Biochemist: Which surface of the target does this nanobody cover? The target is ADP-ribosyl-(dinitrogen reductase) hydrolase from Burkholderiales, possibly just one domain of it.

Target: MLVISEKIRQKIGDPSHGSVTDREVRECFLNRCGRVVCDDREEHRTDPATVWFVAETHVGRLLKIVYVEDEENIYLKTAYPATKTIQDIFDLHGN

Starting nanobody: QVQLVESGGGPVEAGGSLRLSCAASGRTLSRYTIAWFRQAPGKEREFLSVLFLFVDMTSIADSVKGRFTMSRDPAKITVYLQMNGLKPEDTAVYYCAAVKDVTYKEGFLEEGYDDWGQGTQVTVSS

Modelled complex:
Amino acid sequence: MLVISEKIRQKIGDPSHGSVTDREVRECFLNRCGRVVCDDREEHRTDPATVWFVAETHVGRLLKIVYVEDEENIYLKTAYPATKTIQDIFDLHGN
Amino acid sequence: QVQLVESGGGPVEAGGSLRLSCAASGRTLSRYTIAWFRQAPGKEREFLSVLFLFVDMTSIADSVKGRFTMSRDPAKITVYLQMNGLKPEDTAVYYCAAVKDVTYKEGFLEEGYDDWGQGTQVTVSS
């Protein structure tokens, strides 16, 4: 189950963070290619590990989606518009 | 693999209502997509509705929109198809189907589904 807490919803919806809606995040999960990038750098390492991907909303808005997963759920950590640099990193390092 | 058991079918008069249930069991069901299809005698299997359980989003086929509604029990892994205003042409075997990690477009196609229930018969009399 995809879980988006109220705190996360308010954060991603803030105009300074890219005005990302709950629906846009859900659309990106439906449109994902299945590849992810693990953020296992020591200063950002988490347990469970944080992963991210890039995908489009149904109208073509390109977002970076960051989450953690346990056995039953995926927890959104953040989402924001994907820059060209983020897209290139995803294309190169996504597994 | 997920196991699916449909129930709630049976005879009903035209204009009546039925609620079909699909009980799903298996691991990591929250990542599954569950759909209702039906097959009338001599016809191909027809998409009716889909629940992308992972993101809690639904879609309903235009042919039944306004009459059929898909829902789920948040406490259990059971999905429902509420059918109102039933007509004789709704007579069919109704199937639920499931797949893990499907893309949006594949969720509308019978070929996108790996696991199928045995079906439940709905018979609408005039």

Structural biologist: It covers a helical patch around Arg26 and Leu30, the strand residues Met1, Leu2 and Ile74, and an acidic stretch from Glu69 to Glu72. The binder's CDR1 faces the acidic stretch, CDR2 spans the strands and helix, and CDR3 reaches Leu30 and His58. Numbering is sequential along each chain, not an antibody scheme. All structures and binding effects here are computed, not measured.

Biochemist: Would S30R+R31N+F52L+V55Y be a step backward for this binder?

Structural biologist: Yes, predicted binding worsens. The mutant has no reliable pose, so only the old contacts offer clues. Binder Arg31 forms a salt bridge with target Glu69, which neutral asparagine cannot do. Binder Phe52 and Val55 both rest against target Leu30, and changing their sizes may spoil that fit.

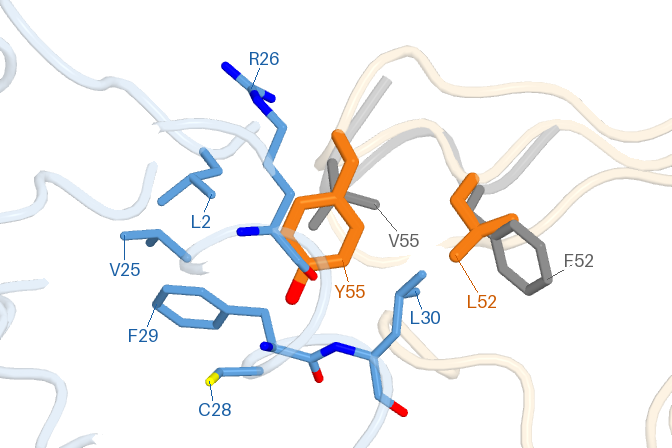
V55Y and F52L laid onto the earlier pose near target Arg26 and Leu30, with old side chains gray, new ones orange and target residues blue. Each close-up shows one of several predicted models, with close polar atoms joined by dashes; the text goes by what most predictions agree on, which may be fewer bonds.

Biochemist: Does T28E+V55L+D101A leave binding intact?

Structural biologist: No, it is predicted to impair binding, and the new contacts are uncertain. Binder Thr28 grazes target Glu71, so glutamate there could be repelled. Leucine may also be too long for the place binder Val55 occupies against target Arg26 and Leu30.

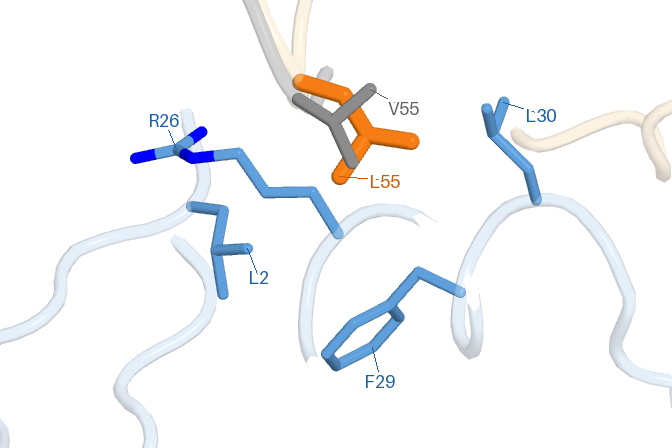
V55L beside target Leu2, Arg26, Phe29 and Leu30.

Biochemist: What happens to binding if we go with S30D+F52Y+V55I?

Structural biologist: It gets weaker in the prediction, with no dependable placement. Binder Ser30 hydrogen-bonds to the backbone of target Glu72, and aspartate would bring negative charge to that acidic loop. The other mutations add a hydroxyl and a methyl near target Leu30, but their effects cannot be separated.

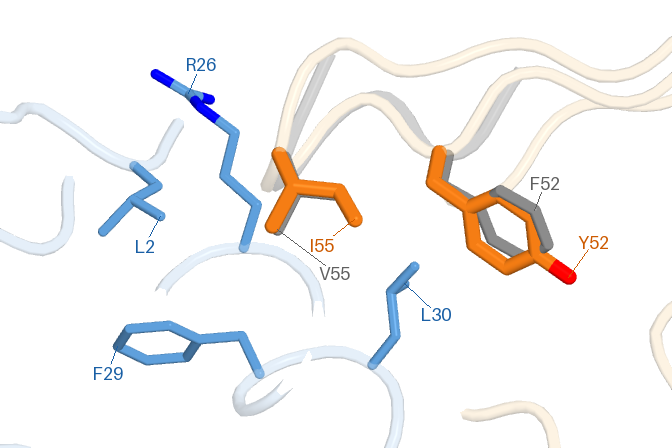
V55I and F52Y laid onto the earlier pose near target Arg26 and Leu30.

Biochemist: Is R31V+F52V+Y104V likely to hurt the interaction?

Structural biologist: Yes, it is expected to hurt. The pose is unresolved, but valine cannot reproduce binder Arg31's salt bridge. Shrinking binder Phe52 and Tyr104 together also removes aromatic rings that cover target Leu30, plausibly leaving it more exposed.

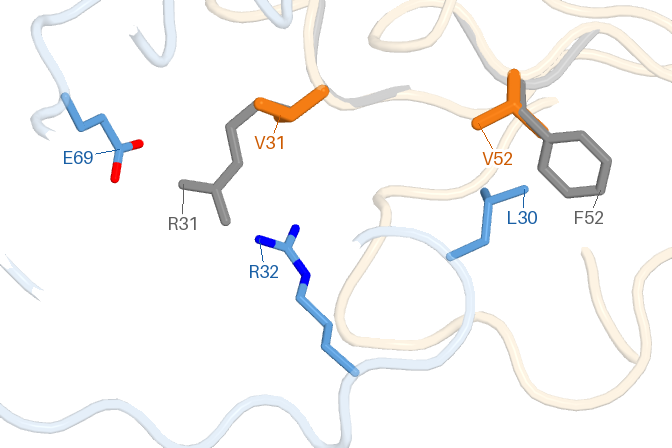
R31V and F52V laid onto the earlier pose near target Leu30, Arg32 and Glu69.

Biochemist: Would F52K+F54L+D101N+Y104R be a step backward?

Structural biologist: Yes, modelled binding worsens, and no clear pose emerges. Binder Phe54 lies among target Met1, Leu2, Phe29 and Ile74, where leucine might still fit. I am more suspicious of the lysine and arginine, which put positive charges where the binder had rings against hydrophobic target Leu30.

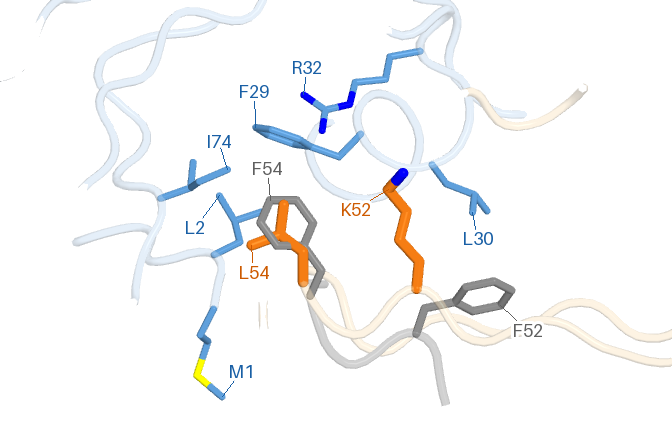
F54L and F52K with target Met1, Leu2, Phe29, Leu30 and Ile74.

Biochemist: Does S30L+R31E+Y104F leave binding intact?

Structural biologist: No, it impairs predicted binding. Without a trustworthy pose, I can only infer why. Leucine lacks binder Ser30's hydrogen-bonding hydroxyl, and R31E turns attraction to target Glu69 into likely repulsion. Y104F removes only a hydroxyl from the ring beside target Leu30 and His58.

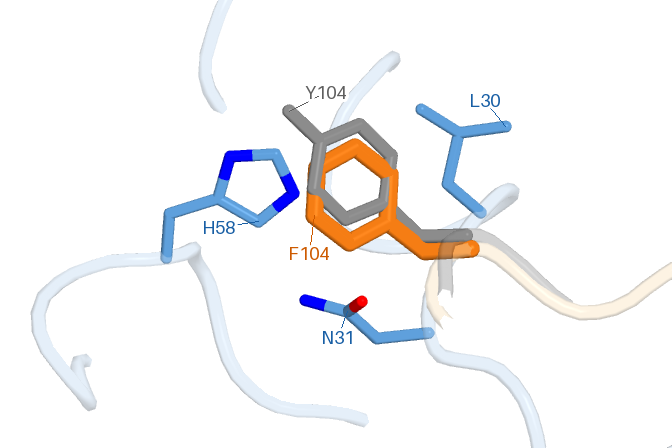
Y104F beside target Leu30, Asn31 and His58.

Biochemist: What happens to binding with F54I+K105P+E111G?

Structural biologist: It improves in the prediction, and this becomes the working design. Binder Ile54 keeps the backbone hydrogen bond to target Leu2 and the contact with Ile74, but loses the ring's other packing. In CDR1, Arg27 gains a salt bridge to target Glu71, Thr28 settles against that same glutamate, and Arg31 hydrogen-bonds to the backbone of target Asp70. Binder positions 105 and 111 make no steady contact before or after. Proline and glycine might reshape CDR3, but no single mutation can take the credit.

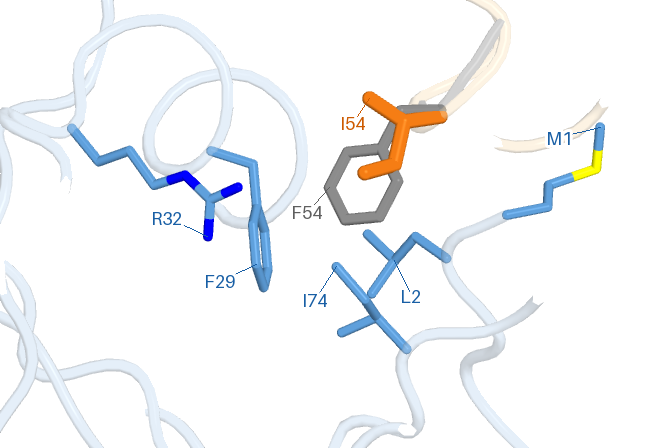
F54I among target Met1, Leu2, Phe29 and Ile74.

Biochemist: Is adding T33S+I54F+Y104I+L109R likely to hurt the interaction?

Structural biologist: No, it is predicted to help, so all four mutations enter the working design. Binder Ile104 gives up tyrosine's contact with target His58, but stays against Leu30 and gains a backbone hydrogen bond to it. The restored binder Phe54 keeps its bond to target Leu2 and now leans on Leu30 instead of Ile74. Binder Asp101 and Thr103 engage target Arg32, though Thr103 loses a hydrogen bond to target Leu30, and binder Val55 trades target Phe29 for Leu2. Binder positions 33 and 109 remain out of steady contact. Perhaps the smaller residue at 104 lets the CDR3 backbone come closer.

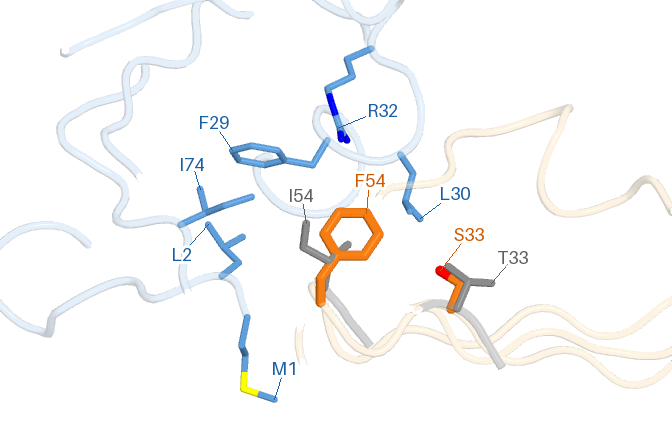
I54F and T33S with target Leu2, Leu30, Arg32 and Ile74.

Biochemist: Would S30N+D56E+V102I be a step backward?

Structural biologist: Yes, predicted binding worsens sharply. Yet binder Asn30 keeps serine's contacts and adds a hydrogen bond to target Asn73, while binder Glu56 touches target Met1 and forms a salt bridge with Arg26. Binder position 102 loses only a faint touch on target Leu30. The contacts do not explain this result.

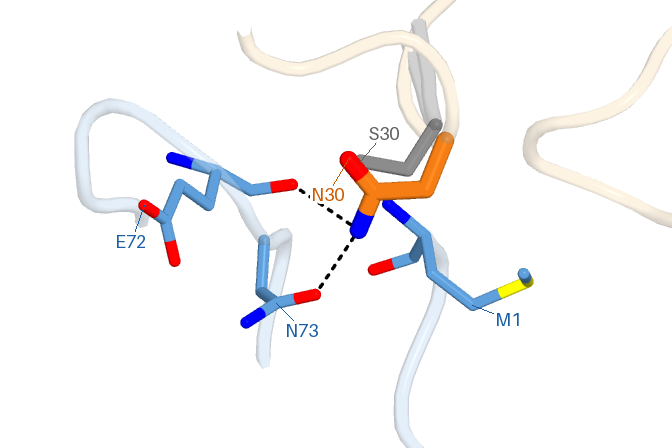
S30N beside target Met1, Glu72 and Asn73.

Biochemist: Does R31K+D56V+I104G leave binding intact?

Structural biologist: No, computed binding is badly impaired, with no convincing pose. Besides pairing with target Glu69, binder Arg31 bonds to the target's Asp70 backbone and lies against Glu72 and Ile74. Lysine keeps the charge but lacks the flat, multiply hydrogen-bonding guanidinium group. Glycine at binder position 104 removes the side chain touching target Leu30 and may loosen the loop.

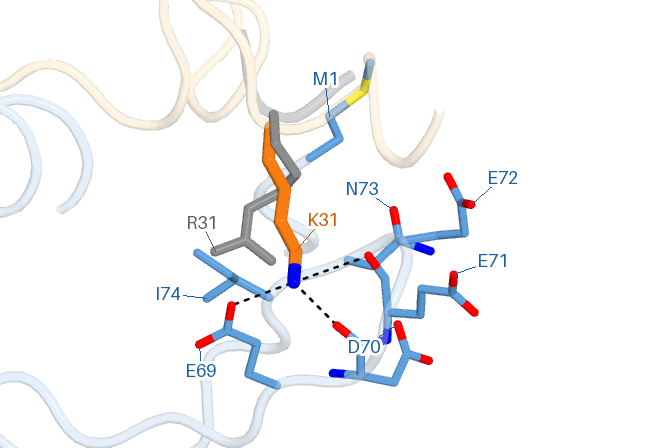
R31K beside the target stretch from Glu69 to Ile74.

Biochemist: What happens if we go with R27F+S30G+T103K?

Structural biologist: Predicted binding gets much weaker. Binder Phe27 loses the salt bridge to target Glu71, and binder Gly30 loses the hydrogen bonds to target Met1 and Glu72. The binder's Thr28 and Arg31 also shed contacts with the acidic loop, suggesting that CDR1 loosens broadly. In CDR3, Lys103 stays on target Arg32 but exchanges Leu30 for Cys33.

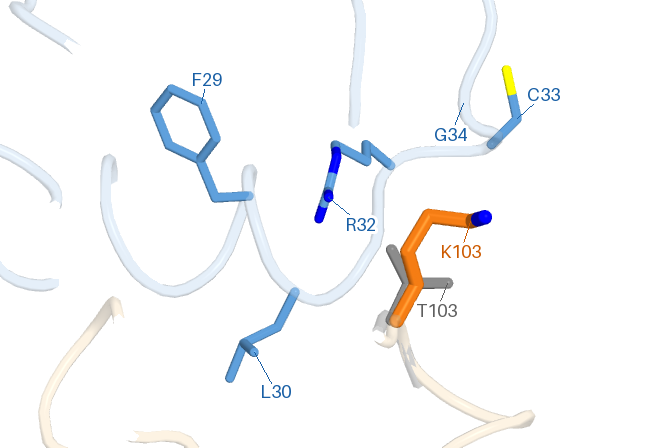
T103K near target Leu30, Arg32 and Cys33.

Biochemist: Is V99G+K100R+V102L likely to hurt the interaction?

Structural biologist: No, it is expected to help, and it becomes the working design. The direct changes in CDR3 are small: Gly99, like valine, makes no steady contact, Arg100 now brushes target Glu71, and Leu102 grazes target Arg32 as well as Leu30. Elsewhere, binder Ser30 gains a hydrogen bond to the target's Met1 backbone, and binder Met57 reaches target Glu27. The benefit may be indirect, through how the loops settle.

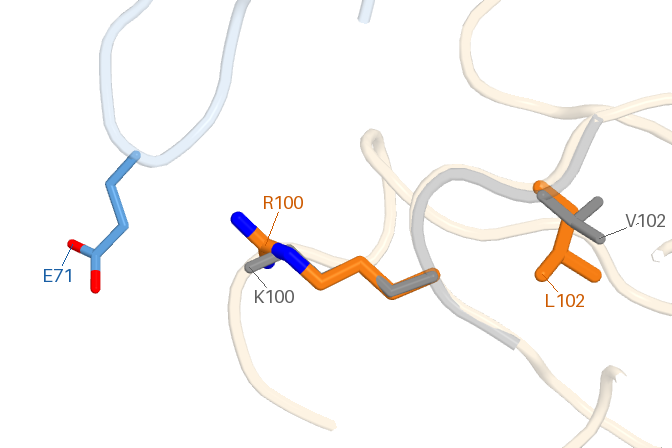
V102L and K100R with target Glu71.

Biochemist: Would R27P+T28Y+S30E+I104K be a step backward?

Structural biologist: Yes, a large one in the prediction. Binder Pro27 cannot keep the salt bridge to target Glu71, and binder Glu30 still touches target Met1 but loses the hydrogen bonds to it and Glu72. Binder Met57 also leaves target Glu27. The binder's Tyr28 and Lys104 keep their predecessors' contacts, so positions 27 and 30 are the likelier causes.

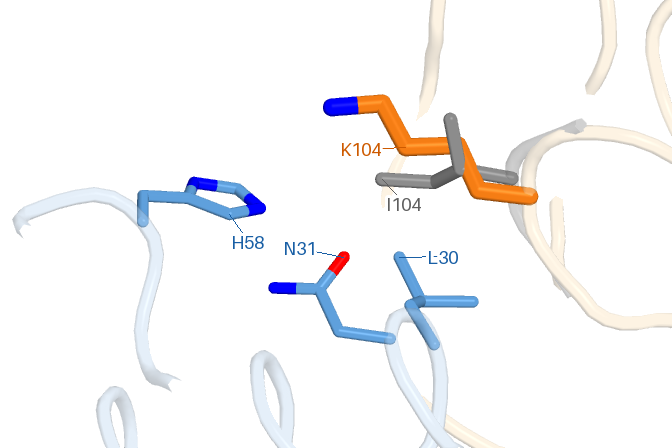
I104K beside target Leu30, Asn31 and His58.

Biochemist: Does F52M+V55D+I104T leave binding intact?

Structural biologist: No, modelled binding suffers greatly, and the mutant cannot be placed reliably. All three original side chains touch target Leu30. Aspartate might seem a partner for target Arg26, but binder Val55 also lies against target Leu2, and burying a charge between leucines is probably costly.

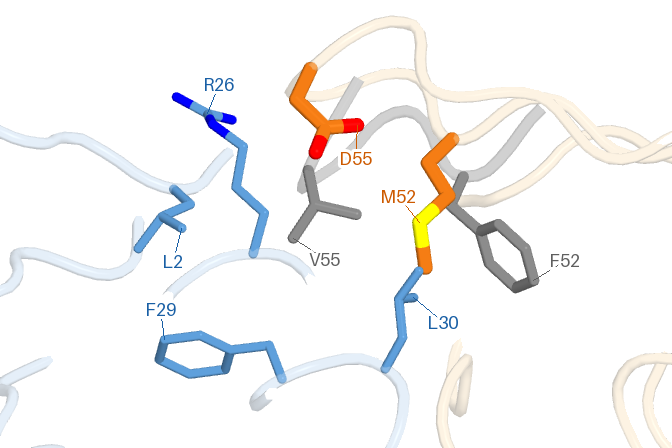
V55D and F52M laid onto the earlier pose near target Leu2, Arg26 and Leu30.

Biochemist: What happens to binding with F52L+L53Y+V55I+I104D?

Structural biologist: It is predicted to get far weaker, with the pose left uncertain. Aspartate at binder position 104 offers a charge where target Leu30 had a hydrophobic partner. The CDR2 mutations look milder, but losing Phe52's ring and enlarging Val55 could disturb the same patch. Binder Leu53 only skims target Met1.

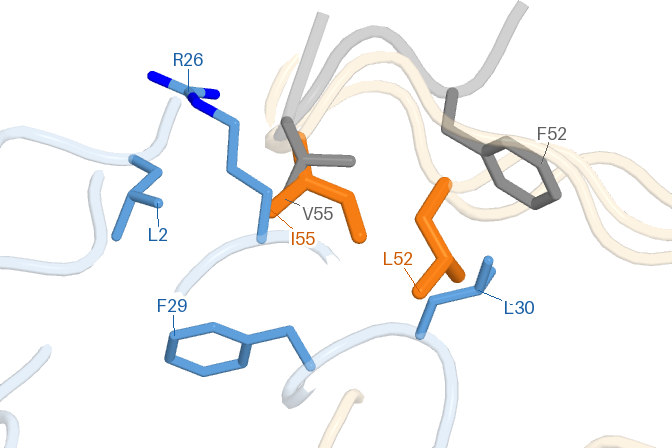
V55I and F52L near target Leu2, Arg26, Phe29 and Leu30.

Biochemist: Is S30W+R31N+R100N likely to hurt the interaction?

Structural biologist: Yes, it is expected to hurt severely. No credible pose shows the new contacts, but tryptophan may not fit where binder Ser30 bridges the backbones of target Met1 and Glu72. Replacing both arginines also strips positive charge from the face that meets the target's acidic stretch.

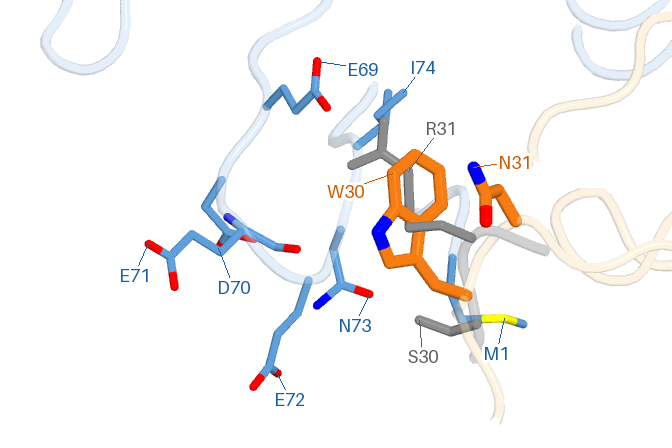
S30W and R31N near target Met1 and Glu69 through Ile74.

Biochemist: Would T28E+L53F+P105L be a step backward?

Structural biologist: Yes, computed binding worsens greatly. Binder Glu28 loses threonine's contact with target Glu72 and sits against Glu71, where like charges probably repel. Binder Phe53 still only skims target Met1, and binder Met57 loses target Glu27. Replacing binder Pro105 removes a slight touch on target Leu30 and may also relax CDR3.

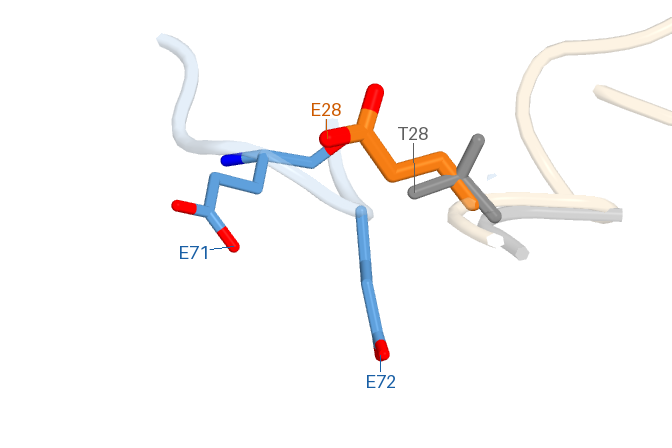
T28E beside target Glu71 and Glu72.

Biochemist: Which design comes out best overall?

Structural biologist: The one carrying T33S+V99G+K100R+V102L+Y104I+K105P+L109R+E111G, with position 54 back at phenylalanine. Its predicted binding is far better than the starting design's, although the modelled interface is only moderately confident.

Final nanobody: QVQLVESGGGPVEAGGSLRLSCAASGRTLSRYSIAWFRQAPGKEREFLSVLFLFVDMTSIADSVKGRFTMSRDPAKITVYLQMNGLKPEDTAVYYCAAGRDLTIPEGFREGGYDDWGQGTQVTVSS

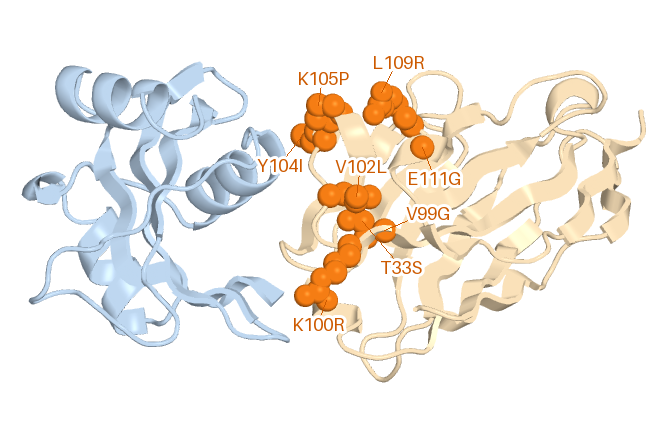
The final complex, with the target pale blue, the binder pale orange and side chains that differ from the start as orange spheres.

Biochemist: So what does this target want from a binder?

Structural biologist: Opposite the target's acidic stretch, the predictions favor arginines at binder positions 27 and 31, pairing with target Glu71 and Glu69. Between them, they favor a neutral Thr28 and a small Ser30 that hydrogen-bonds to the target backbone.

Around target Leu30, they favor hydrophobic cover from binder Phe52, Phe54, Val55, Met57 and Ile104. The binder backbone contributes too, with positions 54, 55, 101 and 104 bonding to target Leu2, Arg26, Arg32 and Leu30, respectively. Every improved mutant also changes CDR3 residues with little direct contact, so loop shape may matter.

The predictions disfavor mutants that put acids in CDR1, remove its arginines, replace binder Ser30, Phe52 or Val55 even conservatively, or bring charge into the hydrophobic cover. Because the mutations always come in groups, each of these preferences remains an inference.